# Changes to a minibinder against the nitrite reductase (NADH) small subunit

The target was the nitrite reductase (NADH) small subunit from Mycobacteriaceae: MTLLNDVKTWTTACRYDFLIPNRGVGVLLPDGAQAALFRLDDGTVHAVGNIDPFSGAAVMSRGIVGDRGGRATVQSPIKKQAFALDDGTCLDDPDHSLPVYETRITPDGEVQLAS

The starting minibinder was: GKIIVIKFKNGYAVYDLKKDTYVFVPDKDFDESAYGDDYLMFVFISGAKNVVDIRKDGNEVVLILQTEDGEKEYRIKIPQ

This is the structural model for those sequences.
């Protein structure tokens, strides 16, 4: 068997047109991880961890999309800390971050996450 | 109350956290606006075929799904 950890696994989350700009959805991945998936106004998609590290709750998909210094962010609905969607960094506390999942949009209109 | 909505290929499982019960709603009958501010999230689950169970366990919702690879359990921690 080929070494599986050298191969990305793409998981289909939903149709692209299911996503409402600036409103997240949660995605349960096959390995048990939970992602929060966002479509932005410019049509790009981003995926970060769904677990808010400050509360421990699976709530980042309900976070408020914003912009800080030209970087798209999601702010926790509970604790208000903002995380950059491009790299997961908490802009309010450098000791915390969210995992980031690579995304793609297939030619037939599916949004997929790598894990 | 809080509602968790889980999207499947042919419809939705709608779990009511307060009642600790769920129902299946076909795509044609689903109206997201009926839940207003009461729902927590849409949850998409690749490969899921059926809900076996959804129940509350403390501050978590336990979701048991039939997948192509057998039954899988997921836990969703809810805010207090």
């Amino acid at each position: 068997m080929t070494l599986l950890n050298d191969v990305k696994t793409w998981t289909t989350a939903c149709r692209y047109d299911f996503l409402i700009p600036n409103r997240g959805v949660g995605v349960l991945l096959p390995d048990g991880a939970q992602a929060a998936l966002f479509r932005l106004d410019d049509g790009t998609v981003h995926a970060v961890g769904n677990i808010d590290p400050f509360s421990g709750a699976a709530v980042m998909s309900r976070g408020i999309v914003g912009d800080r210094g030209g970087r798209a962010t999601v702010q926790s609905p509970i604790k208000k800390q903002a995380f950059a969607l491009d790299d997961g960094t908490c802009l309010d506390d450098p000791d915390h971050s969210l995992p980031v999942y690579e995304t793609r949009i297939t030619p037939d209109g599916e949004v997929q996450l790598a894990s | 109350g809080k509602i968790i909505v889980i999207k499947f290929k042919n419809g939705y499982a709608v779990y009511d956290l307060k009642k600790d019960t769920y129902v299946f709603v076909p795509d044609k009958d689903f109206d997201e606006s009926a839940y207003g501010d009461d729902y927590l999230m849409f949850v998409f689950i690749s490969g899921a075929k059926n809900v076996v169970d959804i129940r509350k366990d403390g501050n978590e919702v336990v979701l048991i799904l039939q997948t192509e690879d057998g039954e899988k359990e997921y836990r969703i921690k809810i805010p207090q």

All structures and binding outcomes described here were predicted by computation, and none was measured.

## Round 1: Y12L and L63W

Binder Y12, on strand 2, grazed target F18, and binder L63, on strand 6, grazed target L28. The predicted effect of changing both was unfavorable for binding, so the starting sequence remained the working design. Binder W63 packed against target L28 and binder V43 gained target V27, but L12 made no steady contact. The added packing apparently could not offset losing the tyrosine or accommodating a bulky indole.

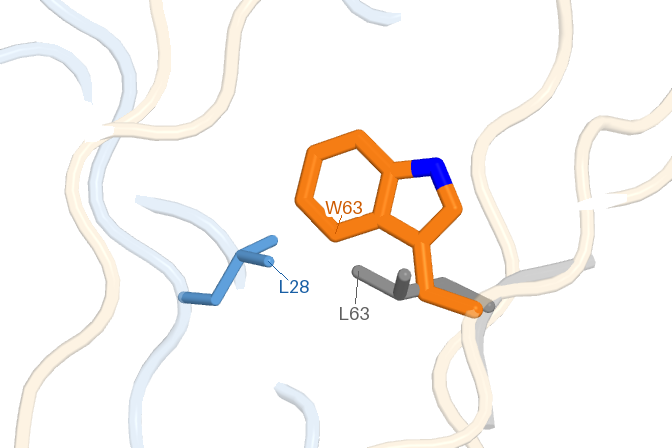
L63W beside target L28, with the old side chain in gray, the new one in orange and the target in blue. Each close-up shows one of several predicted models, with close polar atoms joined by dashes; the text counts only contacts that most of the models share.

## Round 2: F42K and V43Y

On binder strand 4, F42 lay against target V25 and paired backbones with target G26, while V43 rested on target L28. Under this variant, interaction with the target was predicted to be strongly disfavored. No reliable bound arrangement emerged. Burying a charge or crowding in a larger ring could each have disrupted the strand pairing.

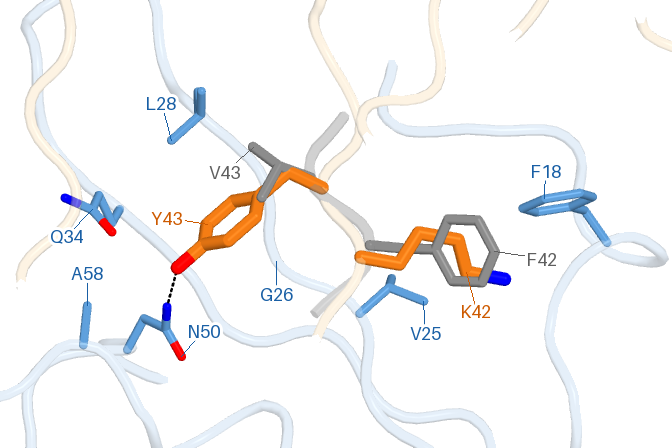
V43Y and F42K among target residues including V25, G26 and L28.

## Round 3: S46T and L63Q

Binder loop residue S46 brushed target T11, T12 and L28, and binder L63 also lay near that leucine. The pair was flagged for a large loss of predicted affinity. The binder could not be placed with confidence. Such faint original contacts explained little, though glutamine may have unsettled hydrophobic packing within the binder.

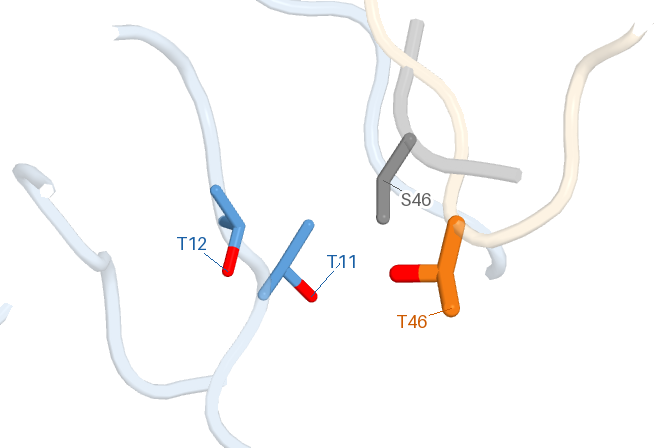
S46T near target T11 and T12, overlaid on the earlier pose.

## Round 4: Y12V and F44K

Binder Y12 only skimmed target F18, whereas F44, on strand 4, nestled among target A13, C14, F18 and V25 and paired backbones with target G26 and L28. The computed effect was strongly unfavorable for binding. The complex had no dependable pose, plausibly because lysine brought a charge into a nonpolar patch, although Y12V may have contributed.

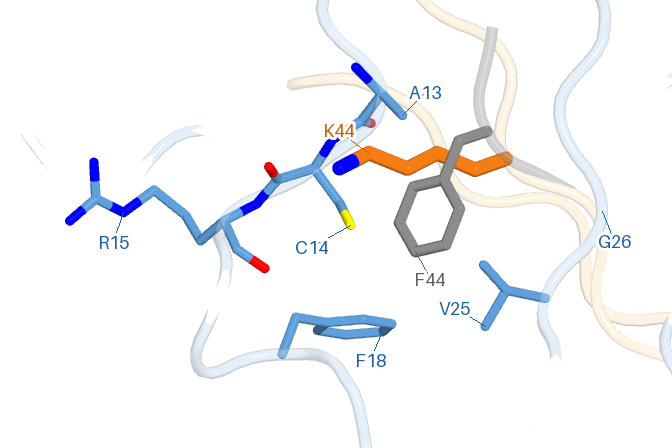
F44K near target A13, C14, F18 and V25, overlaid on the earlier pose.

## Round 5: Y74G and P79M

Binder Y74, on strand 7, leaned on target L28, and loop residue P79 sat against target A57, V59 and I78. With these changes, interaction was predicted to be disfavored. Glycine scarcely reached target L28, methionine lost target A57, and binder K77 came off target G56. Thinner packing around strand 7 was the likely cost.

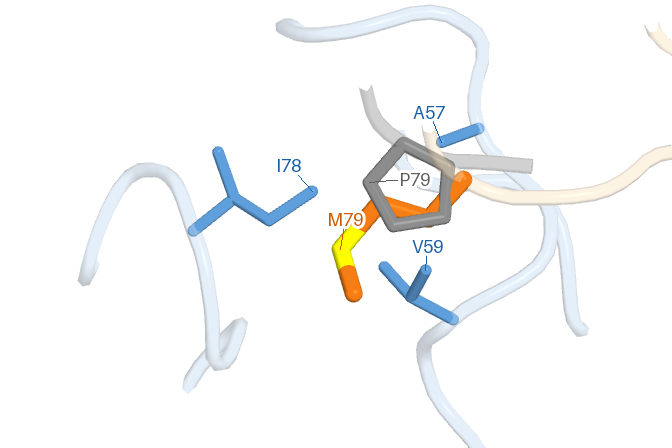
P79M beside target A57, V59 and I78.

## Round 6: L63F and K77E

Binder L63 sat at the fringe of target L28, while K77, on strand 7, lay across target G56 and A57 and paired backbones with target A58. The prediction flagged a possible large loss of affinity. No trustworthy pose was found. Glutamate may have covered the target loop less well than the longer lysine, or phenylalanine may have crowded its neighbors.

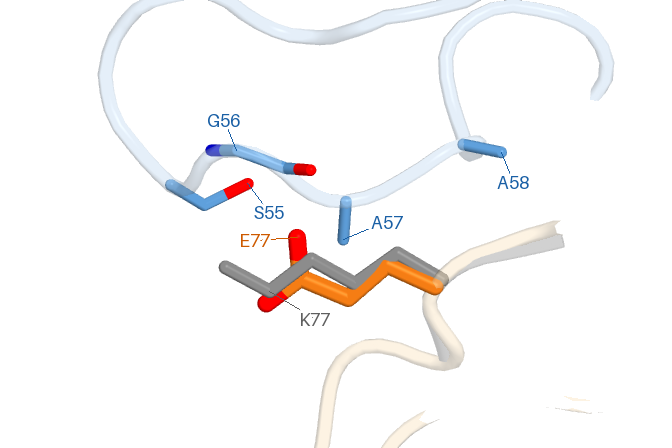
K77E near target G56, A57 and A58, overlaid on the earlier pose.

## Round 7: V43Q and I76F

Binder V43 packed against target L28, and I76, on strand 7, lightly met target Q34 and A58. The expected effect on binding was strongly unfavorable. The binder's placement became uncertain. As in round 2, a larger, more polar residue had replaced V43, suggesting that a compact hydrophobe suited the site, though neither round isolated that change.

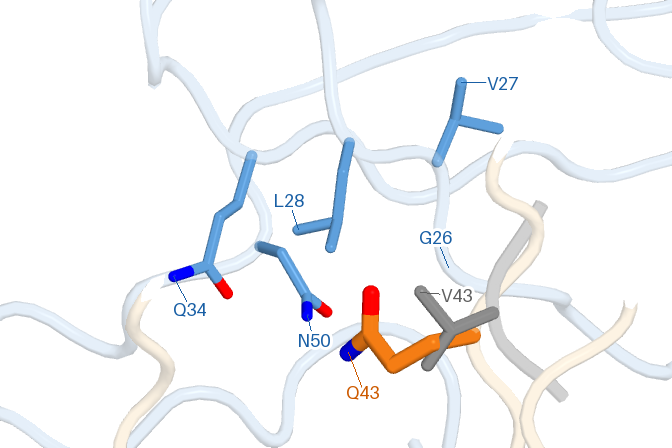
V43Q near target V27, L28 and Q34, overlaid on the earlier pose.

## Round 8: G36D and Y39F

Binder loop residue G36 had no lasting target contact, and Y39, on strand 4, hydrogen-bonded to target R23. Under this variant, interaction was predicted to be favored, and both changes entered the working design. F39 packed against target V59 and R62, while D36 stayed out of steady contact. Removing the hydroxyl may have let the ring settle on a better surface, but aspartate could also have helped by restraining the loop.

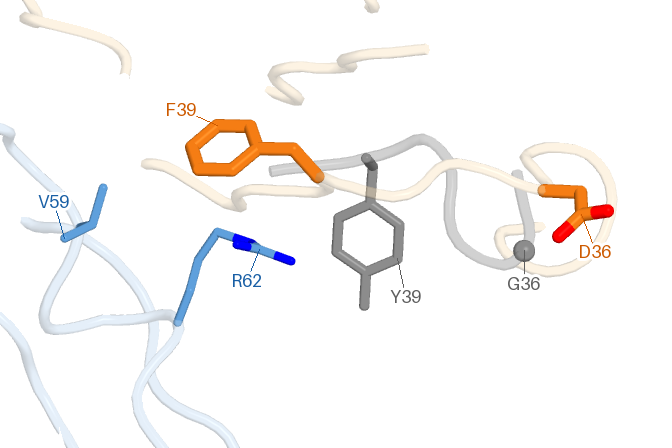
Y39F and G36D with target V59 and R62, the old binder overlaid on the new pose.

## Round 9: F44P and I78L

Binder F44 filled the patch around target A13 and F18, and binder I78, in a loop, grazed target A57. These changes were flagged for a large drop in predicted affinity. The pose shifted, putting P44 against target T11, T12, A13 and V27, and L78 near target A58. Binder D36 replaced E32 in the salt bridge to target R23, binder I45 left target L28, and binder R75 lost its bond to target Q34. The new contacts apparently did not repay these losses.

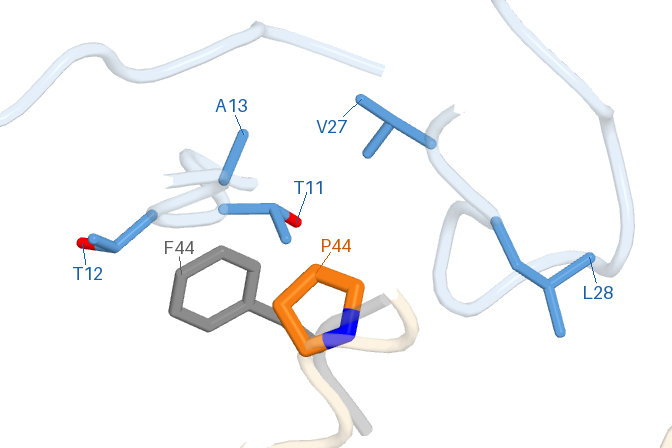
F44P near target T11, T12, A13 and V27, the old binder overlaid on the new pose.

## Round 10: E32Y and L40A

Binder loop residue E32 formed a salt bridge with target R23, and L40, on strand 4, just reached target R62. The modeled effect was strongly unfavorable for binding. Y32 lay on target F18 and I20, A40 remained marginal, and binder F39 traded its packing on target R62 for a backbone hydrogen bond. Aromatic contact seemed a poor substitute for the charge pair.

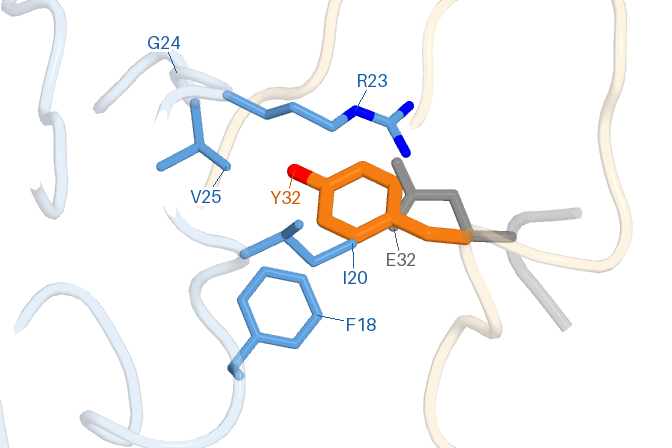
E32Y near target F18, I20 and R23, the old binder overlaid on the new pose.

## Round 11: E32S and D38T

Binder E32 paired with target R23, while loop residue D38 made a backbone hydrogen bond with target R62. With both replaced, interaction was computed to be strongly disfavored. Neither new residue held a steady contact. Removing acidic groups near these arginines probably weakened electrostatic attraction.

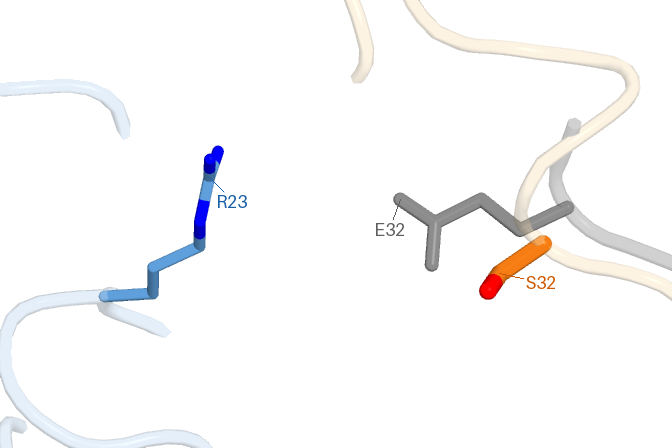
E32S beside target R23.

## Round 12: D38T and K72Q

Binder D38 had its backbone link to target R62, and K72, on strand 7, brushed target P30. The calculation flagged a possible large affinity loss. Both contacts disappeared. D38T was shared with the preceding round, which suggested, without proving, that aspartate helped hold this loop against the target.

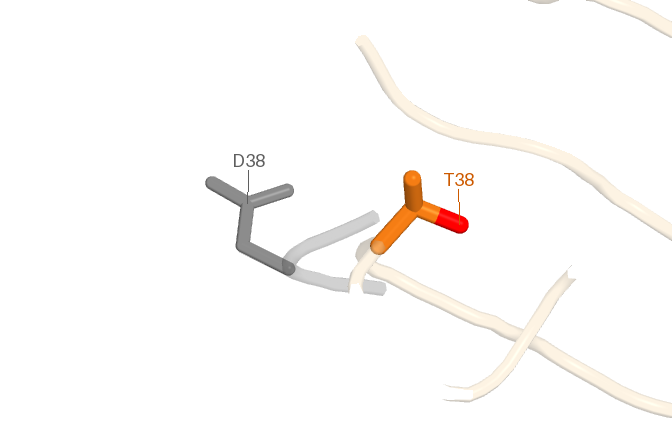
D38T, with no target residue near enough to be drawn.

## Round 13: M41Y and V43N

On strand 4 of the working design, M41 rested on target R62 and V43 on target L28. The predicted effect on binding was strongly unfavorable. Y41 met target F18 and V25, N43 hydrogen-bonded to the backbone of target A13, and both paired backbones with target G26. The strand seemed to have slid, leaving a polar amide in largely nonpolar surroundings.

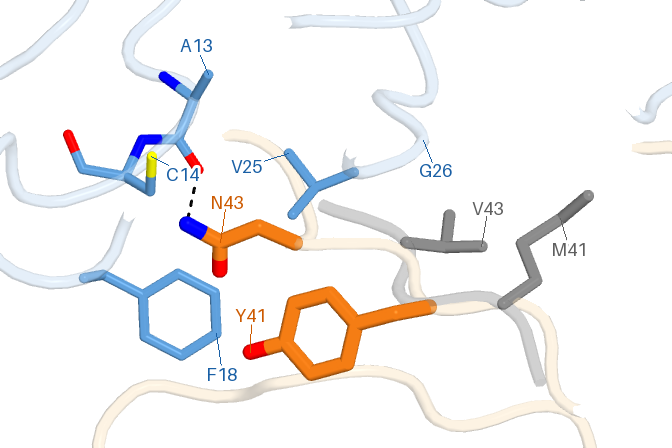
V43N and M41Y near target A13, F18, V25 and G26, the old binder overlaid on the new pose.

## Round 14: L63E and K72E

Binder L63 and K72 made only glancing contact with target L28 and P30, respectively. Under this variant, interaction was expected to be strongly disfavored. No convincing complex formed in the model. Every variant replacing L63 had fared worse, hinting that leucine supported the binder's own packing, although another change always accompanied it.

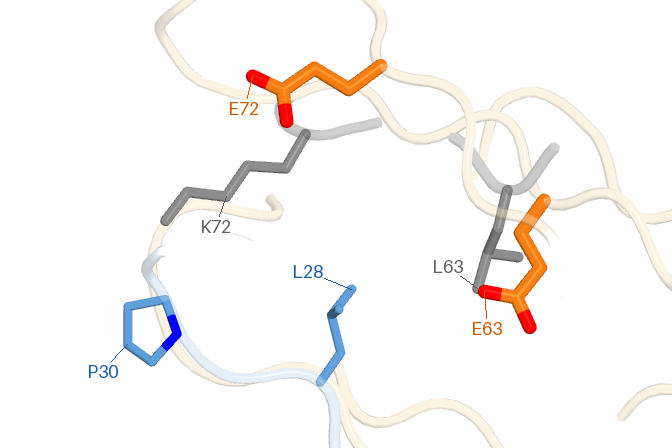
L63E and K72E with target L28 and P30.

## Round 15: F39L and F42V

Binder F39 covered target V59 and R62, and binder F42 covered target R23 and V25. The pair was flagged for a large fall in computed affinity. L39 made only a backbone hydrogen bond with target R62, V42 met target F18 while staying paired with target G26, and binder K77 lost target A57. The smaller side chains probably could not span the surfaces that the rings had.

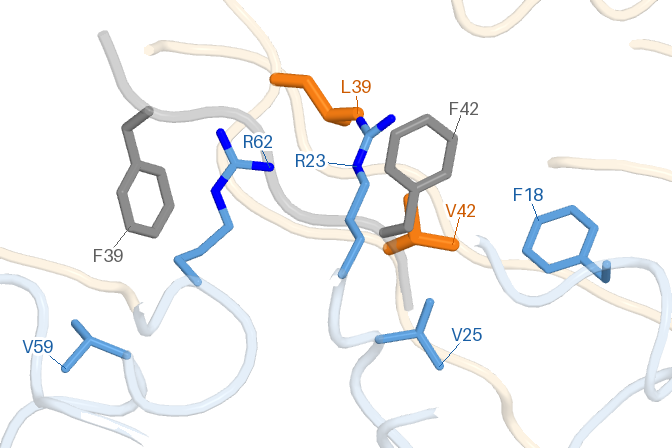
F42V and F39L among target F18, R23, V25, V59 and R62.

## Round 16: S46Q and R75S

Binder S46 skimmed target T11, T12 and L28, and R75, on strand 7, made a backbone hydrogen bond with target Q34. The modeled effect was unfavorable for binding. Yet Q46 packed against both threonines and S75 kept the bond, so the contacts did not explain the result.

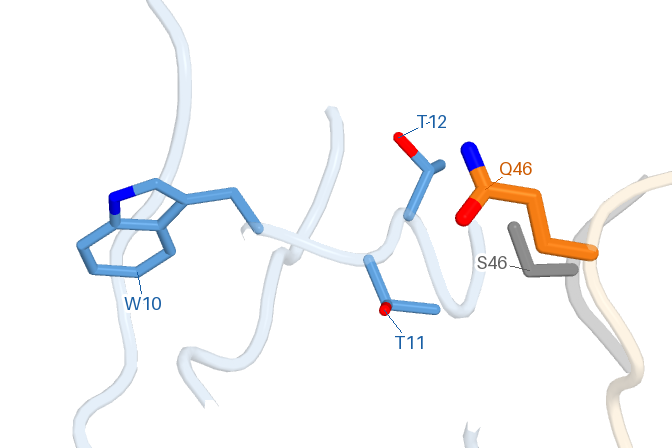
S46Q beside target W10, T11 and T12.

## Round 17: F39M and F44Y

Binder F39 lay on target V59 and R62, and binder F44 occupied the patch of target A13, C14, F18 and V25. With these changes, interaction was predicted to be strongly disfavored. The bound position was unresolved. A tyrosine hydroxyl may have been costly to bury, or flexible methionine a poor replacement for a flat ring.

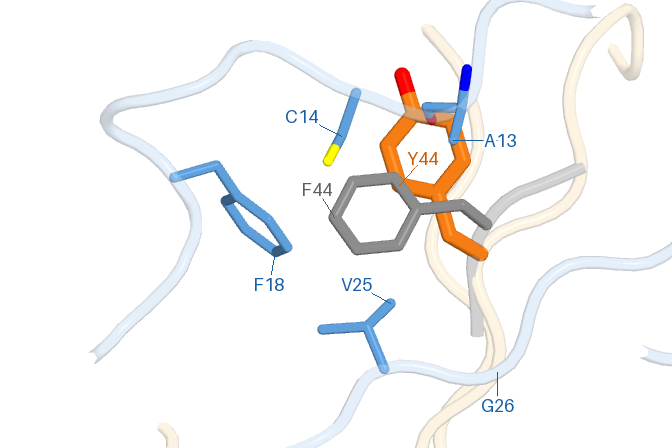
F44Y among target A13, C14, F18, V25 and G26.

## Round 18: Y12I and E32K

In the working design, Y12 packed against target F18 and E32 bridged to target R23. The prediction flagged a possible large decline in affinity. I12 lost steady contact, and K32 lay against target F18 and I20. All three variants replacing E32 had lost the salt bridge and fared far worse, which pointed to a need for negative charge there.

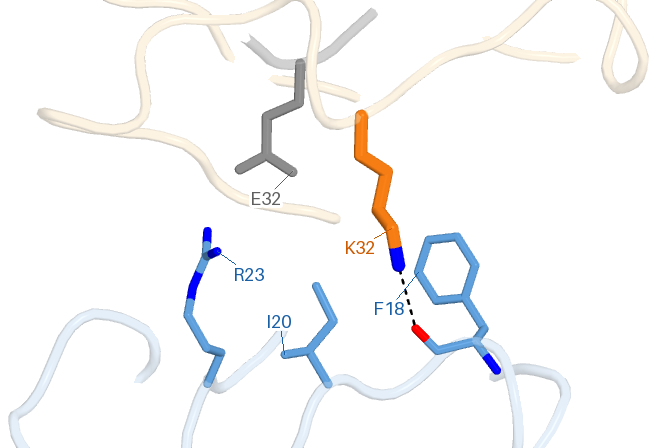
E32K near target F18, I20 and R23.

## Round 19: F44P and K77R

Binder F44 sat among target A13, C14, F18 and V25, and binder K77 lay along target G56, A57 and A58. The predicted effect was favorable for binding, and both changes joined the working design.

R77 kept the lysine's contacts, but the pose shifted and P44 only grazed target L28. Binder M41 gained target F18, and binder D37 and L40 engaged target R62 as F39 left it. Binder F42 lost target V25 and its backbone bond to target G26. Proline cannot donate a backbone hydrogen bond, so it may have encouraged a new strand register. It could not take sole credit, however, since F44P had fared far worse alongside I78L, and K77R was never tried alone.

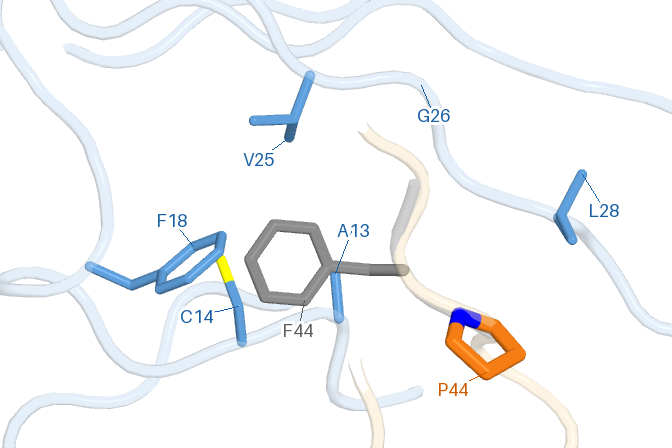
F44P with target residues including A13, F18, V25 and L28.

## The final design

The best design carried G36D, Y39F, F44P and K77R, had a confidently modeled interface, and was predicted to bind far better than the start: GKIIVIKFKNGYAVYDLKKDTYVFVPDKDFDESAYDDDFLMFVPISGAKNVVDIRKDGNEVVLILQTEDGEKEYRIRIPQ

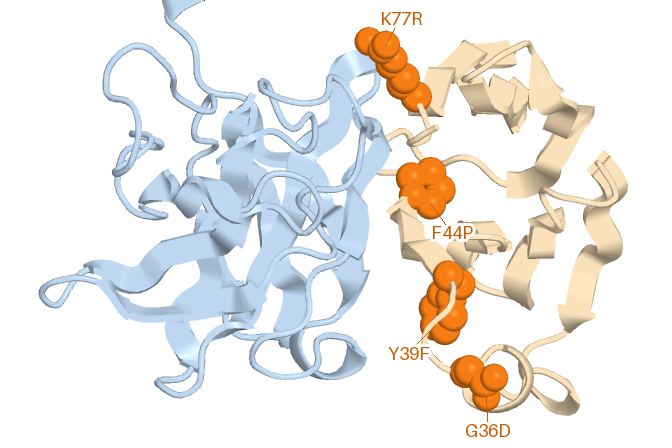
The whole final complex, with the target in pale blue, the binder in pale orange and the changed side chains as orange spheres.

## What the target wanted from a binder

The predictions favored a binder strand paired with the backbone of target G26 and L28 and lined with nonpolar side chains. In the final binder, M41 covered target F18 and V25, F42 lay on target G26 and L28, V43 met target A13, F18 and V27, and I45 reached target L28, L29 and P30. The needs of individual positions seemed to depend on register: F44 filled the patch around target F18 in the earlier pose, but M41 and V43 did so in the last. Phenylalanine appeared best among the residues tried at binder position 39.

On one flank, the predictions favored an acidic binder residue 32 facing target R23, and retention of D38 in the loop near target R62. On the other, they favored aromatic Y74 against target L28, a backbone bond from position 75 to target Q34, a long basic residue at 77 along target G56 to A58, and P79 against target A57, V59 and I78.

Because changes always came in pairs, each preference remained an inference. The predictions argued against charged or polar replacements at binder positions 41 to 44, shrinking the rings at 39, 42 or 74, replacing L63, reversing the charge at 77, and removing the acids at 32 and 38.